# Mutating a helical minibinder against UPF0276 protein EPO01_05830

The starting design was a 69-residue, four-helix minibinder that rested helices 1, 3 and 4 against its target, the UPF0276 protein EPO01_05830 from Pseudomonadota. All structures and binding effects described here were computed, not measured.

Target sequence: MPRHATATGAGIGLRSPHAAQLLERRPPLAFLETHSENHFGRGGRGWEQLLRIRACWPLSLHGVGLSIGSADPLDRAHLDELAALVEALDPILVSEHLCWSSVGGIHANDLLPLPYTEEALDHVVARVQQVQDRLGRRLLLENVSSYVEFAHSTIPEPEFLSAVARRSGCGLLLDVNNVHVSARNHGFDPLGYLQAVPADAVAEYHLAGHVARRIELDDGSSAELLIDTHSRPVDEAVWALYACALALIGPRPTLIEWDADLPPLDTLLAEAAHAQALLDDGPRRPARPGRTQETPHAWAA

Starting design: MSKQEQIIKKLIKEIKDEEIKELLEELVELRNNPSHSEIEKFNKSAYKVLKKIPEDIYDLVILILKLIL

Backbone model:
Amino acid sequence: MPRHATATGAGIGLRSPHAAQLLERRPPLAFLETHSENHFGRGGRGWEQLLRIRACWPLSLHGVGLSIGSADPLDRAHLDELAALVEALDPILVSEHLCWSSVGGIHANDLLPLPYTEEALDHVVARVQQVQDRLGRRLLLENVSSYVEFAHSTIPEPEFLSAVARRSGCGLLLDVNNVHVSARNHGFDPLGYLQAVPADAVAEYHLAGHVARRIELDDGSSAELLIDTHSRPVDEAVWALYACALALIGPRPTLIEWDADLPPLDTLLAEAAHAQALLDDGPRRPARPGRTQETPHAWAA
Amino acid sequence: MSKQEQIIKKLIKEIKDEEIKELLEELVELRNNPSHSEIEKFNKSAYKVLKKIPEDIYDLVILILKLIL
Repeated sequence: MPRHATATGAGIGLRSPHAAQLLERRPPLAFLETHSENHFGRGGRGWEQLLRIRACWPLSLHGVGLSIGSADPLDRAHLDELAALVEALDPILVSEHLCWSSVGGIHANDLLPLPYTEEALDHVVARVQQVQDRLGRRLLLENVSSYVEFAHSTIPEPEFLSAVARRSGCGLLLDVNNVHVSARNHGFDPLGYLQAVPADAVAEYHLAGHVARRIELDDGSSAELLIDTHSRPVDEAVWALYACALALIGPRPTLIEWDADLPPLDTLLAEAAHAQALLDDGPRRPARPGRTQETPHAWAA
Repeated sequence: MSKQEQIIKKLIKEIKDEEIKELLEELVELRNNPSHSEIEKFNKSAYKVLKKIPEDIYDLVILILKLIL
């Protein structure tokens, strides 16, 4: 039976400055996404406002704090709060990151990458399975931005994600901005990344902006480092890469994500409308030449 | 060497806290050793940094960690 995805469309991140305007204006969005950890208290006027929003739109829960890639055991209290939130909100999607963000009780204010080794793969698979067992549902795992050359990595990131999805049954959240940022910082081909991602496992896209930082090196030259701030409009190159993802992987729920320097609501709505236009113009296509869905993906060099 | 390594070294030079600088340099050495790719070893080394980051250089140190890891 084909899935009728009323959430197959463009959505925006739900941020507190915009919540009242969303309820008043009721713009035509396919869904809203909110950070799970912001709602663990589940009380007061903020919670009441979230419930009113949930009555109007499907919600996606996006987590930043489970730290699935850390050596520490998963935080049981965090999992219990997440499970309670999932039960209360009945979200269409629940996601986390392929990262670590805490160790030894200390929380970083960022999503830190991990080495892609066979040991890390076993570890991540086990932790994703624990989350899914606790929640009784599928989790989506998101790629983060990477700055590191993988000369010593034994598993390319798309292959790593594919193995996690296959072994744990999780889905993937493909952050197209993070692919772009990683490709520019590492020097790999972002189209090769998209071709290698397991299309059937992808259940959501994120689009966001980034900034460039110029660094003057000791030899007098300069280098550019892209930083995934999610604090700028979606870049033209990211829009182009998103169009490629739609052609190679197909349409999925797509989020416009702003984490900082939040713009007016109309700016987010305009970006969501742009994504929606691309979703409407991108009919489903056959698999791209040179790839099969039944075999492990080969990586573009 | 690589442009990435040059960026890491440049940013570490900007750190004035000598204890943090030393810990970051140790982490760079760990990253460059292929036999030290275990999650627990990375977490333990990063924990030493995270535990001690002065508030006024927090964002710079986190950026450096993202480059090293």

Binder helix 1 lay along target residues Ile215, Leu217 and Asp218. Helix 3 stretched from the target's Glu119 across Trp100 to Ile106, while helix 4 met its Asp110 and Tyr147. Each step mutated the best design so far, called the incumbent.

## Step 1: I39T + K66A

I39T + K66A was predicted to diminish binding sharply. In helix 3, Ile39 had nestled among target residues including Ala71, Ala120 and His123. In helix 4, Lys66 had formed salt bridges with target Asp110 and Asp228. The mutant could not be placed reliably, so lost nonpolar contact and lost charge pairing remained only plausible causes. The starting design stayed the incumbent.

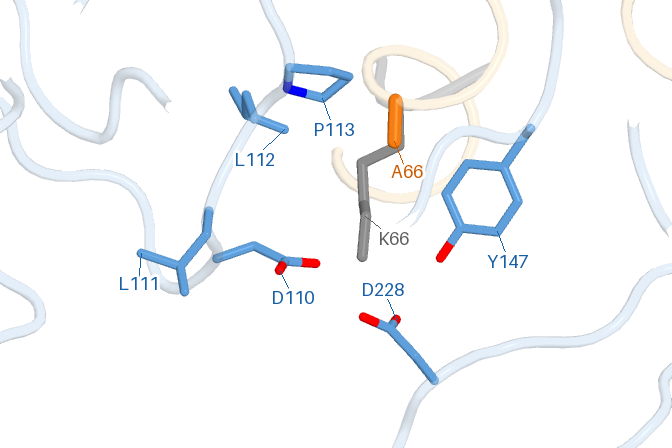
K66A is shown with the old side chain gray, the new one orange, and target residues including Asp110, Tyr147 and Asp228 blue. Throughout, dashed lines are the polar contacts of just the one model drawn; the text goes by what most predictions agree on, which may be fewer bonds.

## Step 2: Y47F + L50E

In helix 3, Y47F + L50E greatly diminished predicted binding and was discarded. Binder Tyr47 had covered target Val103, Gly104 and Ile106, and binder Leu50 had leaned on target Trp100. No dependable bound arrangement emerged. Burying a carboxylate against tryptophan could be costly, although that change was not tested alone.

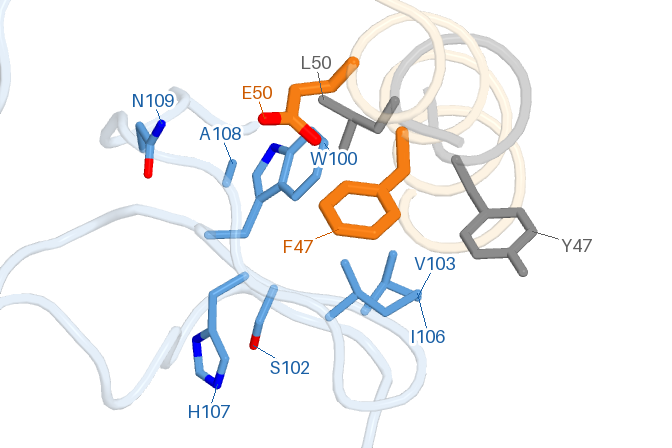
Y47F + L50E is shown near target Trp100, Val103 and Ile106.

## Step 3: N43Q + Y47L

N43Q + Y47L, also in helix 3, was predicted to boost binding. Binder Asn43 had hydrogen-bonded to the backbone of target Ala71. The longer glutamine kept that bond, added one to the backbone of target Gly69 and reached target Trp100. Binder Leu47 preserved contact with target Val103 and Ile106. The amide's extra reach may have suited this loop, though either mutation could have contributed. Both were carried forward.

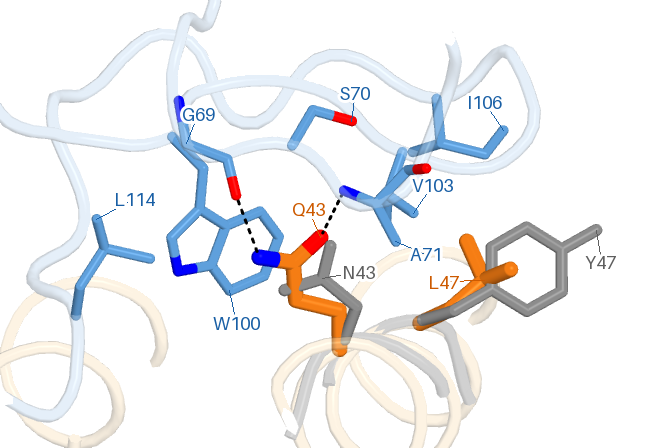
N43Q + Y47L appears beside target Gly69, Ala71, Trp100, Val103 and Ile106.

## Step 4: K13Y + P34Y + I39H

Predicted binding diminished with K13Y + P34Y + I39H. In helix 1, Tyr13 gave up a salt bridge to target Asp218. Binder His39 bonded to the backbone of target Gly69 but abandoned isoleucine's contacts around target Glu119. These losses apparently outweighed a new contact between Tyr34, in a binder loop, and target His152. The incumbent stood.

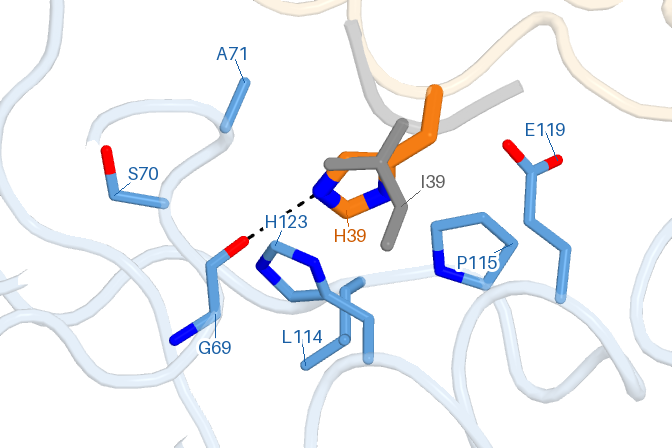
I39H is drawn with target Gly69, Ala71, Glu119 and His123.

## Step 5: Y58L + L67T

The helix 4 pair Y58L + L67T was predicted to diminish binding severely and was dropped. Binder Leu58 could not replace tyrosine's hydrogen bond to the backbone of target Ala108. Binder Leu67 had spanned target Tyr147 and Leu225, whereas the smaller threonine reached only Tyr147. Helix 3 also lost contacts, suggesting a wider disturbance.

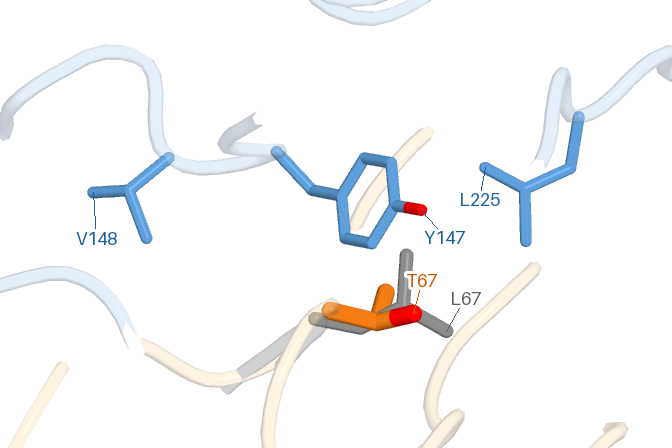
L67T is shown facing target Tyr147, Val148 and Leu225.

## Step 6: Q4R + R31Y + L47Y

Together, Q4R + R31Y + L47Y diminished modelled binding, and none was kept. In helix 1, Arg4 traded a hydrogen bond to the backbone of target Asn185 for contact with target Val148. In helix 2, position 31 moved from target Val148 to Ala151 and His152. Binder Tyr47 regained target Gly104, but binder Lys66 lost its salt bridge to target Asp228. That loss, or the reversal of Y47L, may have mattered.

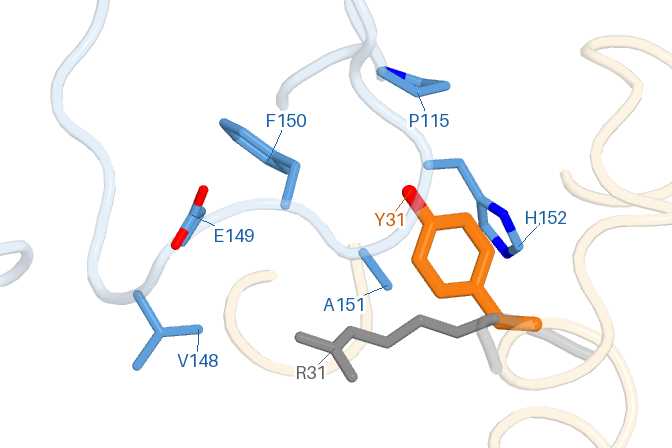
R31Y appears alongside target Val148, Ala151 and His152.

## Step 7: Q4R + L67I

Q4R + L67I left predicted binding essentially unchanged. Binder Arg4 again exchanged target Asn185 for Val148, while binder Ile67 held target Tyr147 and Leu225 and added Val148. An aliphatic side chain of leucine's size thus seemed tolerable here, and Q4R alone seemed unlikely to explain step 6. The incumbent was retained.

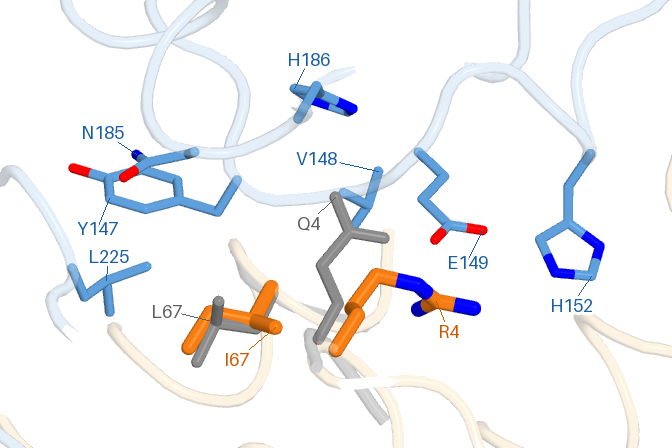
Q4R + L67I is drawn with target Tyr147, Val148, Asn185 and Leu225.

## Step 8: K10Y + S37M + I39A

With K10Y + S37M + I39A, predicted binding diminished steeply. In helix 1, Lys10 had touched target Ile215 and paired with target Asp218, while the binder's loop residue Ser37 had only grazed the surface. Alanine removed most of binder Ile39's nonpolar bulk, a plausible cause, but there was no trustworthy model of the complex to check. The mutations were set aside.

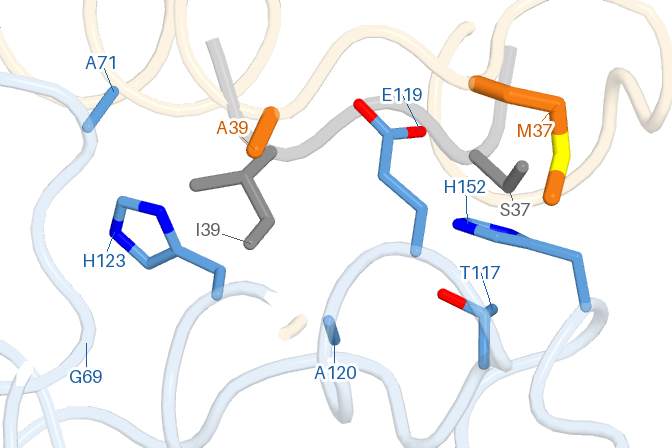
S37M + I39A is shown near target Ala71, Glu119, Ala120 and His123.

## Step 9: Y58V + L67F

Y58V + L67F was predicted to diminish binding greatly, leaving the incumbent in place. Binder Phe67 still met target Tyr147 and Leu225, but binder Val58 lost the bond to target Ala108, and helix 1 rearranged its hydrogen bonds. As in step 5, removing tyrosine was a likely cost, although position 67 changed both times.

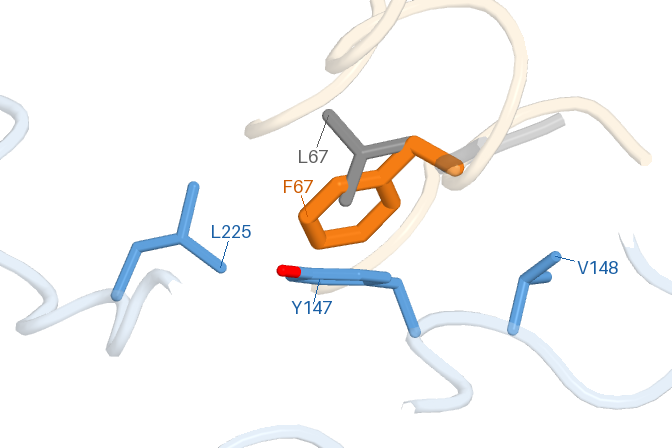
L67F appears opposite target Tyr147, Val148 and Leu225.

## Step 10: K10Q + E38T

K10Q + E38T boosted predicted binding. Binder Gln10 gave up the salt bridge to target Asp218 and lay against target Ile215 and Glu216. In the binder loop, Thr38 only brushed target Glu119, which glutamate had pressed against, so relief of like-charge repulsion may have helped. Binder Phe42 also recovered a contact with target Pro115 lost in step 3. This design became the incumbent.

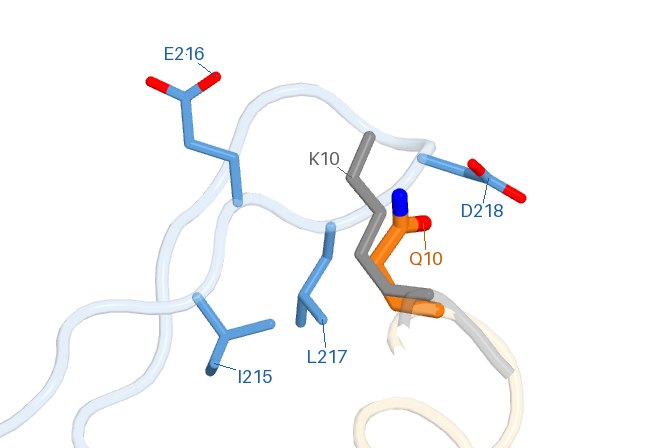
K10Q is shown beside target Ile215, Glu216, Leu217 and Asp218.

## Step 11: Q43H + L67H

Introducing Q43H + L67H was predicted to diminish binding. Binder His43 hydrogen-bonded to target Ala71 and Trp100 but no longer to Gly69. Binder His67 kept target Leu225 and lost Tyr147, perhaps because a polar ring suited that nonpolar patch poorly. Neither mutation was kept.

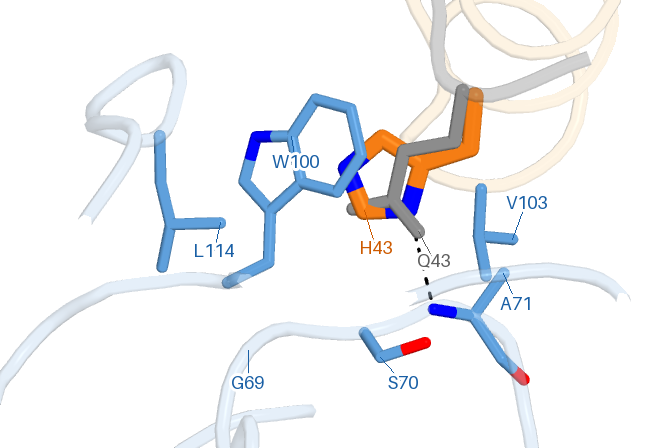
Q43H is drawn among target Gly69, Ser70, Ala71 and Trp100.

## Step 12: Y58N + L60S

Computed binding diminished after Y58N + L60S in helix 4, and the incumbent stayed. Neither new side chain held a lasting contact: the bond to target Ala108 disappeared, as did a glancing touch on target Arg213. Asparagine can form hydrogen bonds but was probably too short to stand in for tyrosine.

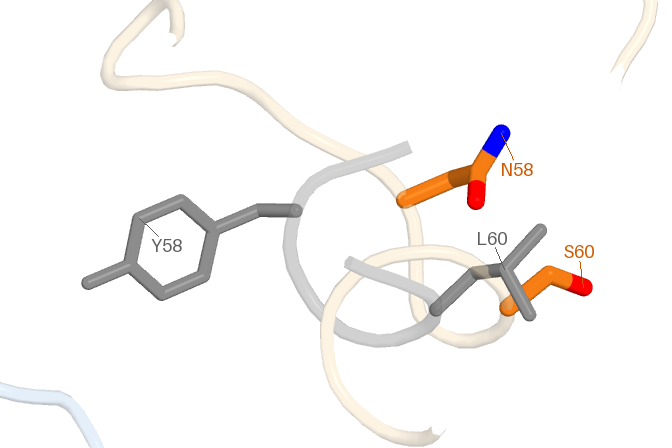
Y58N + L60S is shown with the old binder superimposed on the new pose and no target residue near enough to draw.

## Step 13: Q4L + Q6R

In helix 1, Q4L + Q6R made little difference to predicted binding and was not adopted. Binder Leu4 settled against target His186, and binder Arg6 kept target Leu217 while adding a salt bridge to Asp219. Losses elsewhere may have cancelled these gains, since binder Glu14 parted from target Arg213 and binder Leu67 from target Tyr147.

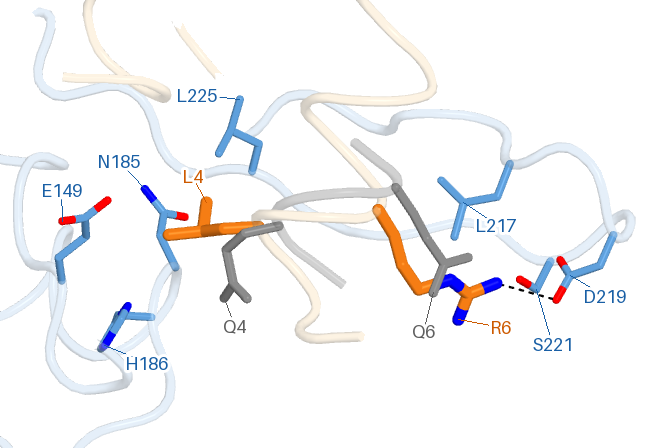
Q4L + Q6R appears with target His186, Leu217 and Asp219.

## Step 14: Q4R + R31M + N32K

Q4R + R31M + N32K was predicted to boost binding, and all three were kept. In helix 2, Arg31 had rested on target His152, and Asn32 had lacked a stable partner. Met31 now lay against target Phe150, and both new residues made backbone hydrogen bonds to His152. Binder Arg4 met target Val148, where glutamine had only skimmed nearby residues. Binder Phe42 and Leu69 also gathered on Phe150, suggesting that a nonpolar cluster outweighed the loss of the salt bridge from binder Lys66 to target Asp228. No single mutation could be credited.

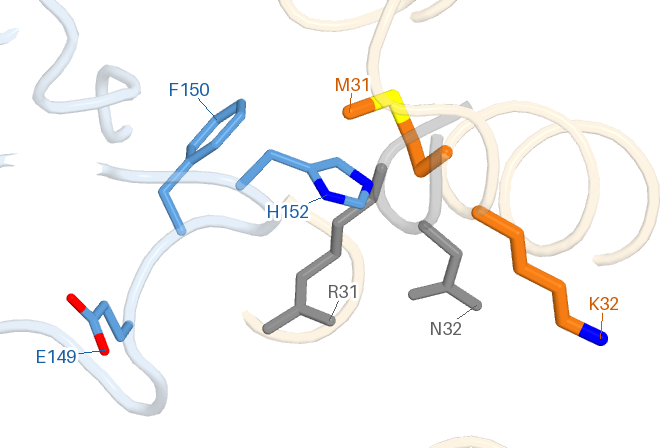
R31M + N32K is shown next to target Glu149, Phe150 and His152.

## Q4R + K10Q + R31M + N32K + E38T + N43Q + Y47L

The best design combined steps 3, 10 and 14, which together were predicted to boost binding greatly over the start.

Final design: MSKREQIIKQLIKEIKDEEIKELLEELVELMKNPSHSTIEKFQKSALKVLKKIPEDIYDLVILILKLIL

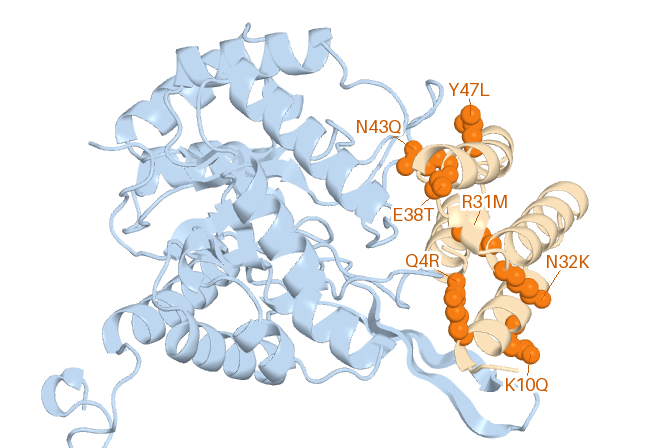
The final complex is shown with the target pale blue, the binder pale orange, and side chains that differ from the start as orange spheres.

## What the target wanted from a binder

Because mutations always came in groups, these preferences were inferred. On binder helix 3, the predictions favored isoleucine at 39, glutamine at 43 to reach the target's loop backbone, and leucines at 47 and 50 over target Val103, Ile106 and Trp100. On helix 4, they favored Tyr58 for its bond to target Ala108, Lys66 beside target Asp110, and leucine or isoleucine at 67. They also favored binder Met31, Phe42 and Leu69 around target Phe150, with neutral side chains at binder positions 10 and 38.

The predictions argued against replacing binder Ile39 or Tyr58, removing the charge at 66, or placing an acid at 50 or a polar residue at 67. Salt bridges alone were a poor guide, since predicted binding could rise as one was lost.